# Fitting an antibody to the acetolactate synthase small subunit

A tyrosine sits in a loop of the bacterial acetolactate synthase small subunit, and in the starting design both chains of an antibody Fv gathered around it. Every structure and every effect on binding described here was computed, not measured.

Target: MYDTIIELRVRNHPGVMSHITGLFSRRAFNLEGIICGPVGDGTQSRMILLVNKNHRLDQMIKQLEKLYDVLAVSIREDTDRVHYPWVYGQG

Starting antibody: VH: QVQLVQSGAEVKKPGASVKVSCKAFGYTFTYHRIHWVRQAPGQGLEWVGWIFPENGNTNYAQKFQGRVTMTRDTSISTAYMELSRLRSDDTAVYYCARDNLRIKALDIWGQGTMVTVSS VL: DIQMTQSPSSVSASVGDRVTIACRASESIGSDLNWYQQRPGKAPQLLIYAASSLHSGVPSRFSGSGSGTDFTLTINSLQPEDFATYYCQQTELVPTTFGGGTKLEIK

Predicted complex (target, then binder):
Amino acid sequence: MYDTIIELRVRNHPGVMSHITGLFSRRAFNLEGIICGPVGDGTQSRMILLVNKNHRLDQMIKQLEKLYDVLAVSIREDTDRVHYPWVYGQG
Amino acid sequence: QVQLVQSGAEVKKPGASVKVSCKAFGYTFTYHRIHWVRQAPGQGLEWVGWIFPENGNTNYAQKFQGRVTMTRDTSISTAYMELSRLRSDDTAVYYCARDNLRIKALDIWGQGTMVTVSS
Amino acid sequence: DIQMTQSPSSVSASVGDRVTIACRASESIGSDLNWYQQRPGKAPQLLIYAASSLHSGVPSRFSGSGSGTDFTLTINSLQPEDFATYYCQQTELVPTTFGGGTKLEIK
């Protein structure tokens, strides 16, 4: 389960997803789920990162914002998952 | 005919503010970032910051944090940079440039806006 | 922040010469490097992106190479319009940073 949603808008470019997940791995910050897909004309991707809030979250956001390929970062702390119906496991 | 057209030259006194505009033509304004880069006379290029027009998100170089504000009006495809508490070493040509998300480069530059700060 | 060091700061050359300009990053930036040309009194123009990809409309006498920390711009058979200042830019991290520039002057 997750209590926090980090929404990223990123360049749709080789290596971006690996760079972002590596950032979490290097800081021992568990990702409970990842949803990614192209938006617009396909030059951008939206990434939905499902996490549980901990004391490292603020620093993690700052690190994400330092990446040139990250266009926007937003955070949702509601536990209602109906905003992202494809987030529910369908098995 | 993709281009960025900037507002005209400005002469300001120390302590004043300046707001430079950058109007985009020939592409979808919200699909690409706009960077602001300045160049003091006889000097190199210095990054000021960027704005993502889709949502207004910004990132500023630390040197300008607290003095610069970047905004946009998507209805007229225009980005703005406002620099406050001007001092003489802010005298420079200020460029806006499109960060083409496909190639990860500043592929279209405005013509530049000369801002002169003198007493 | 990633520092970009260009060398030389200036070079004198003749039409027809081969010129090489270097750019070094203070840490690895992969291939996240662009080159720009700025003619006197004009805005910069993109020449090369992703270290080695030639931008549309740029003459083939321009080429870029390198990865990691060491990059070069090469101009083969220098033409009169090539006398300008050249800048590299890293696009790995914010703040994006430029090299100090290399002024190419006619001998």
């Amino acid at each position: 389960m997750y209590d926090t949603i980090i929404e990223l808008r990123v360049r749709n470019h080789p290596g971006v997803m690996s760079h972002i997940t590596g950032l979490f791995s290097r800081r021992a910050f568990n990702l409970e789920g990842i949803i990614c897909g192209p938006v617009g004309d396909g030059t951008q991707s939206r990434m939905i990162l499902l996490v549980n809030k901990n004391h490292r979250l603020d620093q993690m956001i700052k690190q994400l914002e330092k990446l040139y390929d990250v266009l926007a970062v937003s955070i949702r702390e509601d536990t209602d998952r109906v905003h992202y119906p494809w987030v529910y496991g369908q098995g | 005919q993709v281009q960025l057209v900037q507002s005209g030259a400005e002469v300001k006194k120390p302590g004043a503010s300046v707001k430079v505009s950058c109007k985009a033509f020939g592409y979808t304004f919200t699909y690409h970032r706009i960077h602001w880069v300045r160049q003091a006379p006889g000097q190199g290029l210095e990054w000021v910051g960027w704005i993502f027009p889709e949502n207004g998100n910004t990132n500023y170089a630390q040197k300008f944090q607290g003095r610069v504000t970047m905004t946009r009006d998507t209805s007229i495809s225009t980005a703005y940079m406002e620099l406050s508490r001007l001092r003489s070493d802010d005298t420079a040509v200020y460029y806006c440039a499109r960060d083409n998300l496909r190639i990860k480069a500043l592929d279209i530059w405005g013509q530049g806006t000369m801002v002169t700060v003198s007493s | 922040d990633i520092q970009m060091t260009q060398s030389p700061s200036s070079v004198s050359a003749s039409v027809g010469d081969r010129v090489t300009i270097a750019c070094r990053a203070s840490e690895s930036i992969g291939s996240d490097l662009n080159w720009y040309q700025q003619r006197p009194g004009k805005a910069p123009q993109l020449l090369i992106y992703a270290a080695s990809s030639l931008h549309s409309g740029v003459p083939s006498r321009f080429s870029g190479s390198g990865s990691g920390t060491d990059f070069t711009l090469t101009i083969n058979s220098l033409q009169p319009e090539d006398f300008a200042t050249y800048y590299c830019q890293q696009t790995e991290l914010v703040p994006t940073t430029f090299g100090g520039g290399t002024k190419l002057e006619i001998k």

Numbering runs sequentially along each chain rather than by an antibody scheme. Antibody residues are marked VH or VL, and unmarked residues, like that tyrosine, Tyr68, belong to the target. Each mutant was made from the running best and compared with it.

Mutant 1. VH Glu54Tyr + VL Thr91Leu replaced a CDR-H2 glutamate that formed a salt bridge with Arg9 and a CDR-L3 threonine that rested against Tyr68. Predicted affinity decreased sharply, and the antibody could not be placed reliably on the target. Losing the charge pair or crowding Tyr68 could have been responsible.

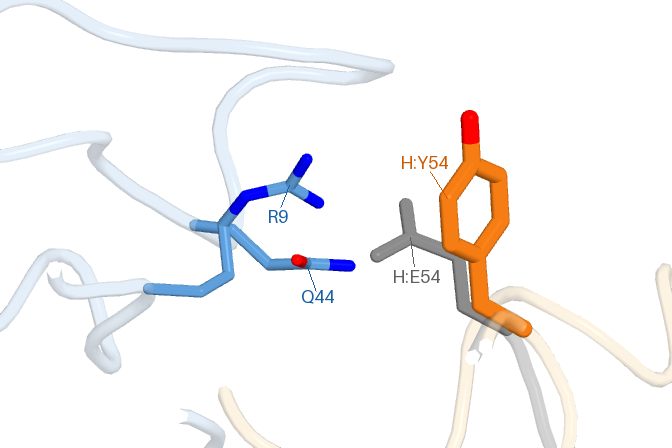
VH Glu54Tyr laid onto the earlier design's pose, with the old side chain in gray, the new one in orange, and target Arg9 and Gln44 in blue. Only one of the repeated predictions is pictured each time, with dashes for its possible hydrogen bonds; the text follows the consensus of the predictions, so the two can differ.

Mutant 2. VH Thr30Asn + VL Leu93Ser changed a CDR-H1 residue with no lasting target contact and a CDR-L3 leucine that grazed Lys66, Leu67 and Tyr68. The modelled interaction stayed about as strong, and the start remained the running best. VH Asn30 found no partner, while the serine still brushed Lys66 and Tyr68. Both positions probably lay too far toward the edge to matter much.

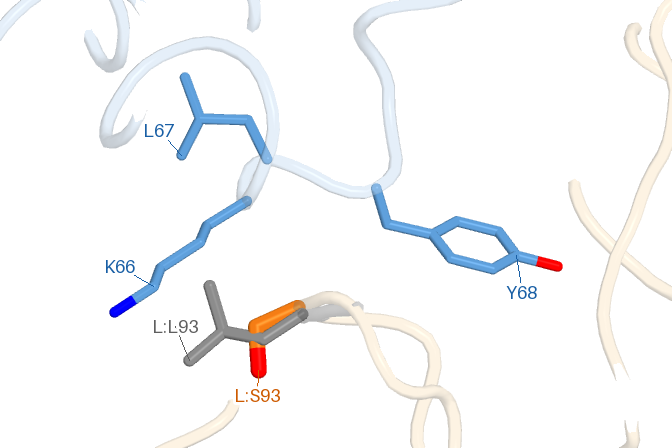
VL Leu93Ser beside target Lys66, Leu67 and Tyr68.

Mutant 3. VH Asp99Gly removed a CDR-H3 side chain that both hydrogen-bonded to Tyr68 and lay against it. This was predicted to destabilize the complex. Glycine kept neither contact, and the backbone hydrogen bond from VH Asn100 to Arg11 also disappeared. New contacts, including one between VH Trp50 and Tyr68, apparently could not replace a well-placed carboxylate.

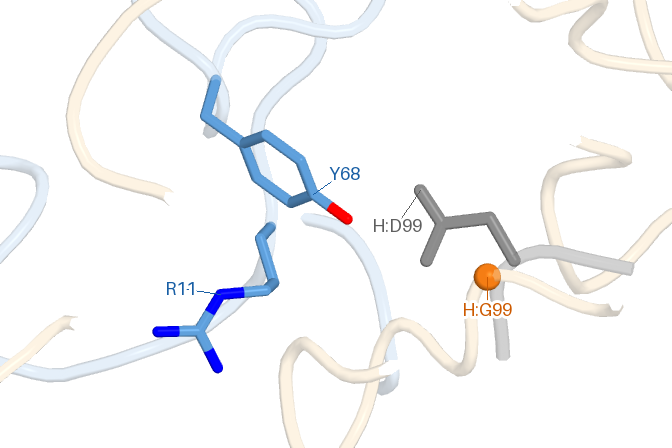
VH Asp99Gly with target Arg11 and Tyr68.

Mutant 4. In VH Asn57Met + VH Lys104Asp, the old CDR-H2 asparagine had only skimmed Leu71, Ala72 and Val73. The CDR-H3 lysine had lain along Arg11 and Tyr68 and formed a salt bridge with Asp69. The modelled interaction got much weaker, with no dependable binding geometry. Putting a negative charge opposite Asp69 is the likelier cause, although the methionine may have contributed.

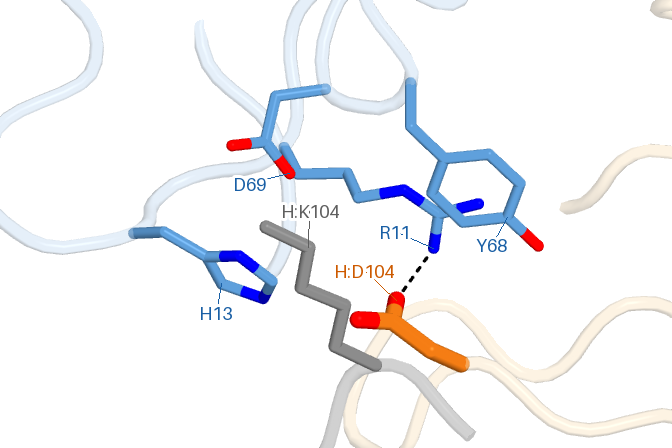
VH Lys104Asp among target Arg11, His13, Tyr68 and Asp69.

Mutant 5. VH Asn55Ala trimmed a CDR-H2 residue in faint contact with Ala72. Predicted affinity increased, making this the running best. The alanine touched Ala72 just as lightly, but VH Phe52 now met Gln44, VH Asn57 settled against Ala72, and VH Arg102 formed a salt bridge with Asp41. The smaller side chain may have let the surrounding loops sit closer.

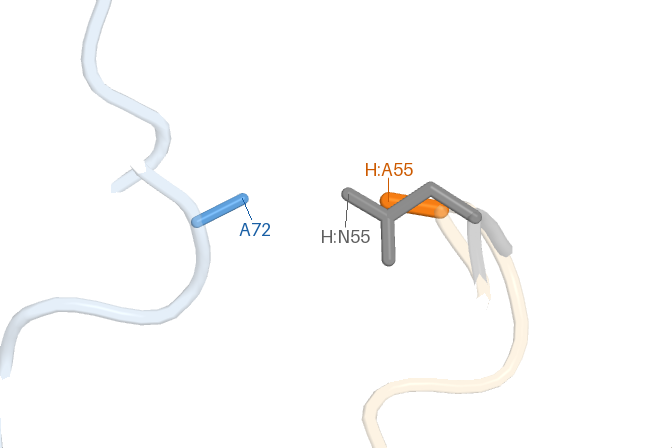
VH Asn55Ala next to target Ala72.

Mutant 6. VH Glu54Arg + VL Thr91Asn reversed the charge of the residue paired with Arg9 and put an amide where threonine had touched Tyr68. The pair was predicted to destabilize the complex severely. No trustworthy arrangement emerged, so repulsion between the two arginines is only a plausible explanation.

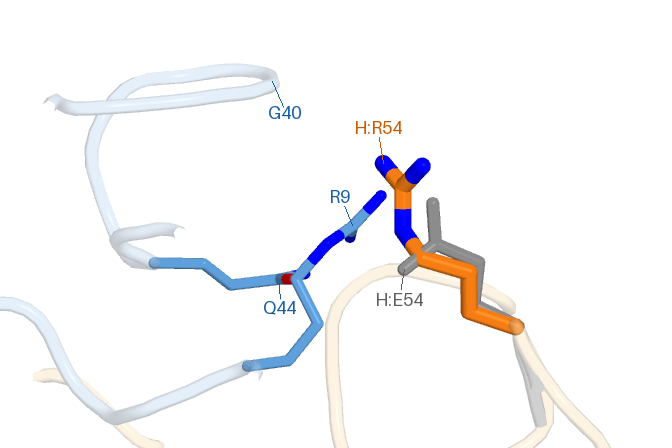
VH Glu54Arg laid onto the earlier design's pose, near target Arg9, Gly40 and Gln44.

Mutant 7. VL Thr91Val + VL Val94Asn altered two CDR-L3 neighbours of Tyr68. The old VL Val94 also leaned on Lys66 and shared a backbone hydrogen bond with it. The modelled interaction got stronger, and both changes were carried forward. VL Val91 stayed against Tyr68, while VL Asn94 kept the Lys66 contacts and added hydrogen bonds to the backbone of Glu65 and Leu67. VH His35 gained a hydrogen bond to Tyr68, and VH Asn59 lost one to Glu65. An amide probably suits the exposed backbone where this target helix ends, though either change could have supplied the gain.

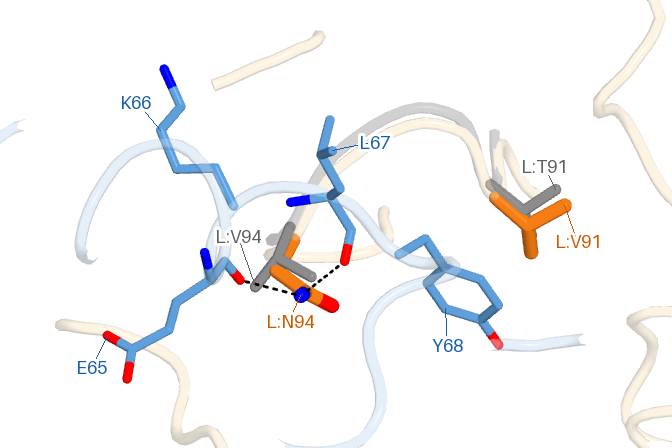
VL Thr91Val + VL Val94Asn with target Glu65, Lys66, Leu67 and Tyr68.

Mutant 8. VL Asn94His put a ring in place of the amide that bonded to the backbone of Glu65 and Leu67. A large decrease in predicted affinity followed. Histidine held on to Lys66 and Leu67 and touched Tyr68, but lost the bond to Glu65. The original valine had lacked that bond too, so the ring's bulk may have added to the cost.

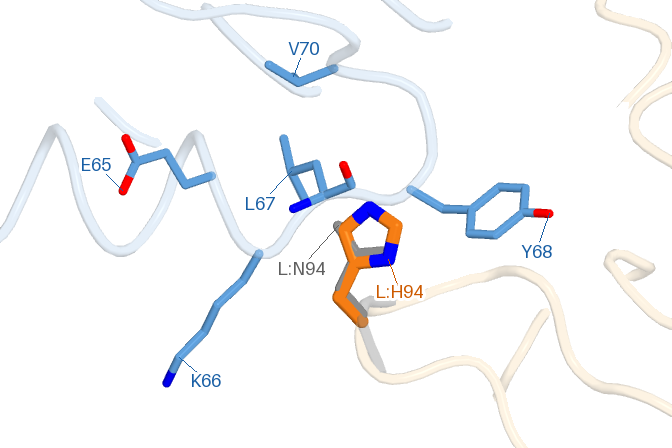
VL Asn94His beside target Glu65, Lys66, Leu67, Tyr68 and Val70.

Mutant 9. VH Asp99Thr + VL Leu93Phe exchanged the aspartate holding Tyr68 and a leucine that by now rested on Leu67. The modelled interaction got weaker. Threonine still hydrogen-bonded to Tyr68 but no longer fitted closely against it, whereas phenylalanine preserved the Leu67 contact. That points tentatively to the loss of the aspartate.

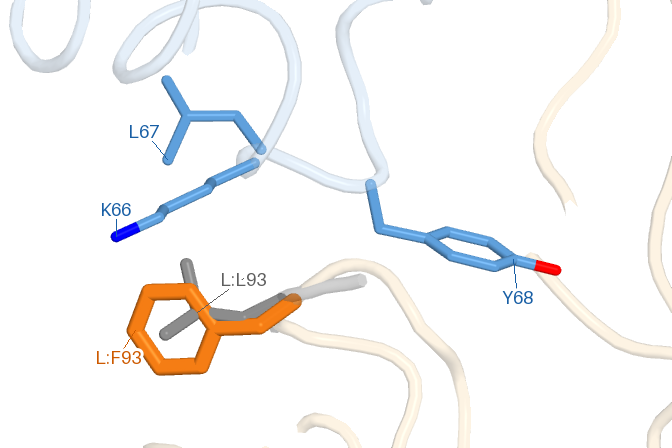
VL Leu93Phe near target Lys66, Leu67 and Tyr68.

Mutant 10. VH Tyr31Asp + VL Glu92Asn replaced a CDR-H1 tyrosine lying against Asp41 and a CDR-L3 glutamate bonded to Tyr68, backbone to backbone. Predicted affinity hardly moved, and neither change was kept. VL Asn92 retained the bond, which needs no particular side chain. VH Asp31 brought its negative charge close to Asp41 with no evident net cost, which the contacts do not explain.

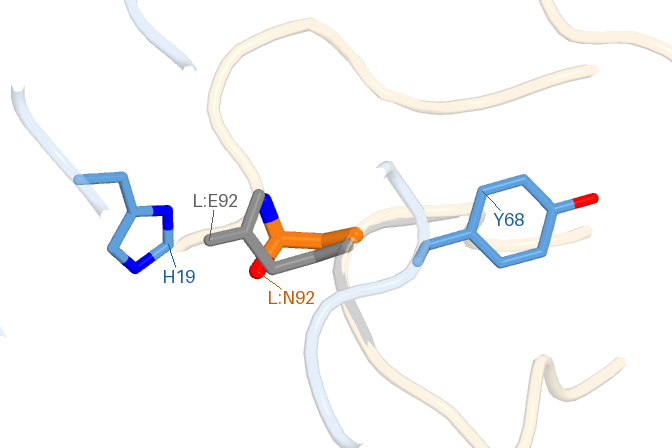
VL Glu92Asn with target His19 and Tyr68.

Mutant 11. VL Leu93Val shortened the side chain resting on Leu67. The predicted stability of the complex was essentially unchanged, so the leucine stayed. Valine gave up that contact and only brushed Lys66 and Tyr68, suggesting that this side chain contributed little.

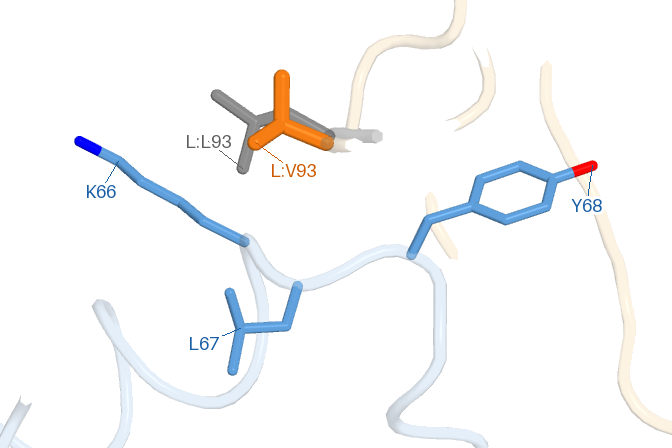
VL Leu93Val alongside target Lys66, Leu67 and Tyr68.

Mutant 12. VH Glu54Arg + VL Leu93Phe changed the salt-bridge partner of Arg9 and the neighbour of Leu67. Predicted affinity decreased steeply. VH Arg54 sat close to Arg9, positive against positive, and VH Phe52 lost its contact with Arg9. VL Phe93 still met Leu67 and had accompanied a smaller loss in mutant 9, so the charge reversal probably did most of the damage.

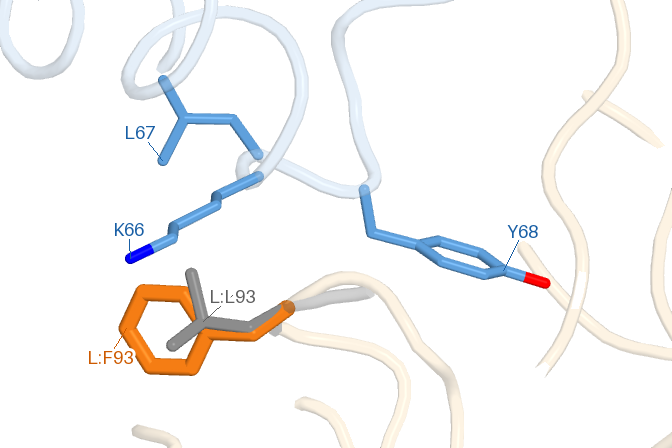
VL Leu93Phe shown with target Lys66, Leu67 and Tyr68.

Mutant 13. VH Asp99Ile + VH Leu101Ile made two changes in CDR-H3. The aspartate had held Tyr68, while the leucine had touched Arg11, Gln44 and Leu71 and bonded to Arg11 through its own backbone. Together they were predicted to destabilize the complex. VH Ile99 lay against Tyr68 without a hydrogen bond, and VL Val91 lost touch with that ring. VH Ile101 kept most contacts, trading Leu71 for Thr43. Taking a polar partner away from Tyr68 seems the likelier problem.

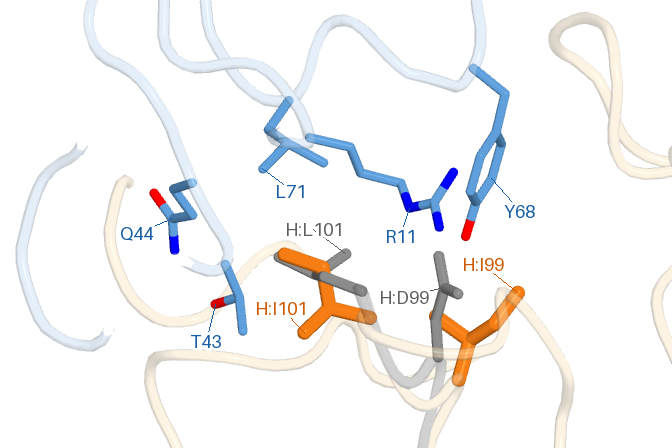
VH Asp99Ile + VH Leu101Ile among target Arg11, Thr43, Gln44, Tyr68 and Leu71.

Mutant 14. VH Glu54Asp + VH Lys104Gln shortened the acid paired with Arg9 and neutralized the lysine paired with Asp69. The result was a weaker modelled interaction. VH Asp54 kept its salt bridge, and VH Gln104 still lay along Arg11 and Tyr68 but offered Asp69 only a hydrogen bond. The missing positive charge may explain the loss, though the shorter acid could share the blame.

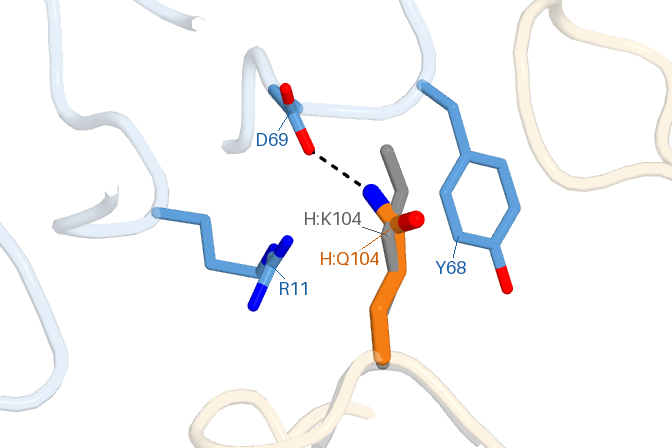
VH Lys104Gln with target Arg11, Tyr68 and Asp69.

Mutant 15. VH Tyr31Asp + VL Glu92Tyr removed the ring beside Asp41 and added one at the position whose backbone bonded to Tyr68. Predicted affinity stayed about level, leaving the running best in place. VL Tyr92 kept the bond and reached His19, while VH Asp31 again sat near the like charge of Asp41. The two effects may have been small, or may have cancelled.

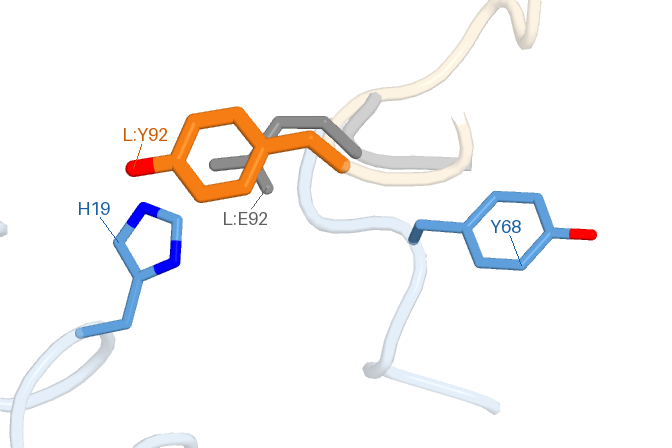
VL Glu92Tyr near target His19 and Tyr68.

Mutant 16. VH Asp99Trp swapped the compact hydrogen-bond partner of Tyr68 for the largest side chain available. The modelled interaction got far weaker, and no convincing bound structure was found. Most likely the indole could not fit in a space already shared with the tyrosine.

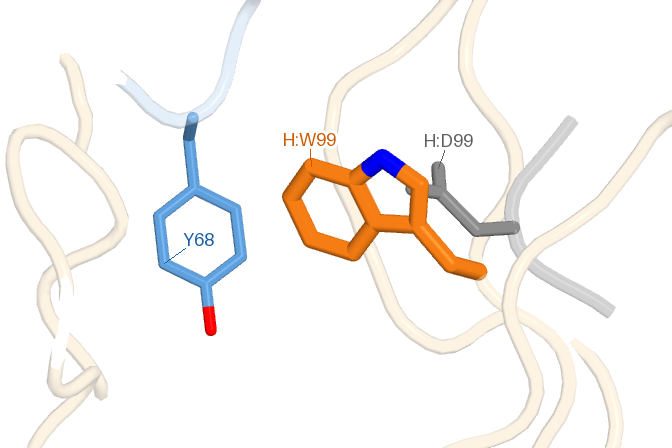
VH Asp99Trp beside target Tyr68.

Mutant 17. VH His32Gln + VH Leu101Val changed a CDR-H1 histidine without a persistent target contact and the leucine touching Arg11, Gln44 and Leu71. The pair was predicted to stabilize the complex and became the running best. VH Gln32 made no steady contact either. VH Val101 nestled against Arg11 and Thr43, its backbone bonding to both Arg11 and His13. New hydrogen bonds joined VH Tyr31 to Gln44 and VH Arg33 to Val70, although losses included the VH Arg102 salt bridge to Asp41 and the VL Asn94 bond to Leu67. The shorter valine may have drawn CDR-H3 closer, but an indirect effect of the glutamine is also possible.

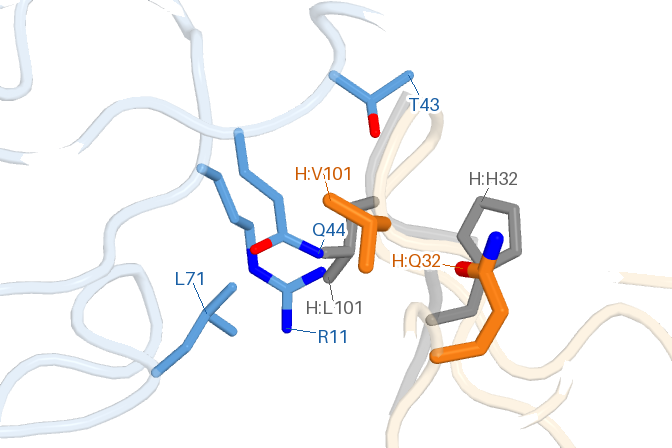
VH His32Gln + VH Leu101Val with target Arg11, Thr43, Gln44 and Leu71.

Mutant 17 was the best design overall, with much higher predicted affinity than the start. It carried VH His32Gln + VH Asn55Ala + VH Leu101Val + VL Thr91Val + VL Val94Asn.

Final antibody: VH: QVQLVQSGAEVKKPGASVKVSCKAFGYTFTYQRIHWVRQAPGQGLEWVGWIFPEAGNTNYAQKFQGRVTMTRDTSISTAYMELSRLRSDDTAVYYCARDNVRIKALDIWGQGTMVTVSS VL: DIQMTQSPSSVSASVGDRVTIACRASESIGSDLNWYQQRPGKAPQLLIYAASSLHSGVPSRFSGSGSGTDFTLTINSLQPEDFATYYCQQVELNPTTFGGGTKLEIK

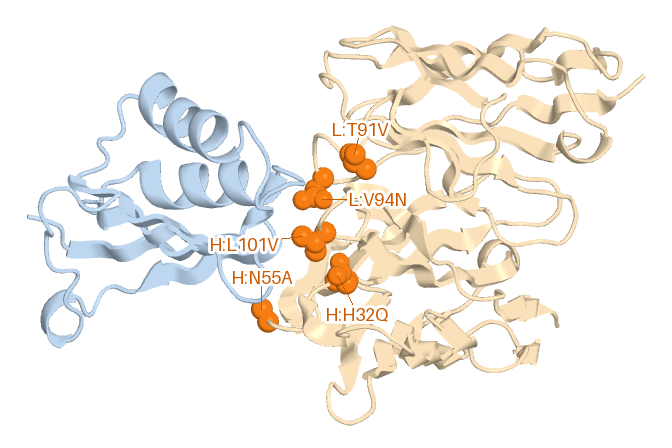
The final complex, with the target in pale blue, the antibody in pale orange, and side chains that differ from the start as orange spheres.

Against this target, the predictions favored a close, partly polar pocket for Tyr68. VH Asp99 and VH His35 supplied hydrogen bonds, VL Val91 and VL Thr96 lined the ring, and VH Arg33 and the backbone of VL Glu92 held its backbone. Around that pocket they favored complementary charges, with an acid at VH 54 for Arg9 and a lysine at VH 104 for Asp69, while VH Phe52 covered Arg9, Leu71 and Ala72.

Compact side chains did well nearby: alanine at VH 55, asparagine at VL 94 to meet the target backbone and, less certainly because they came in pairs, valines at VH 101 and VL 91. VL 92 and VL 93 appeared tolerant of variety. The predictions argued against reversing the charge at VH 54 or VH 104, placing histidine at VL 94, or replacing VH Asp99, especially with something bulky.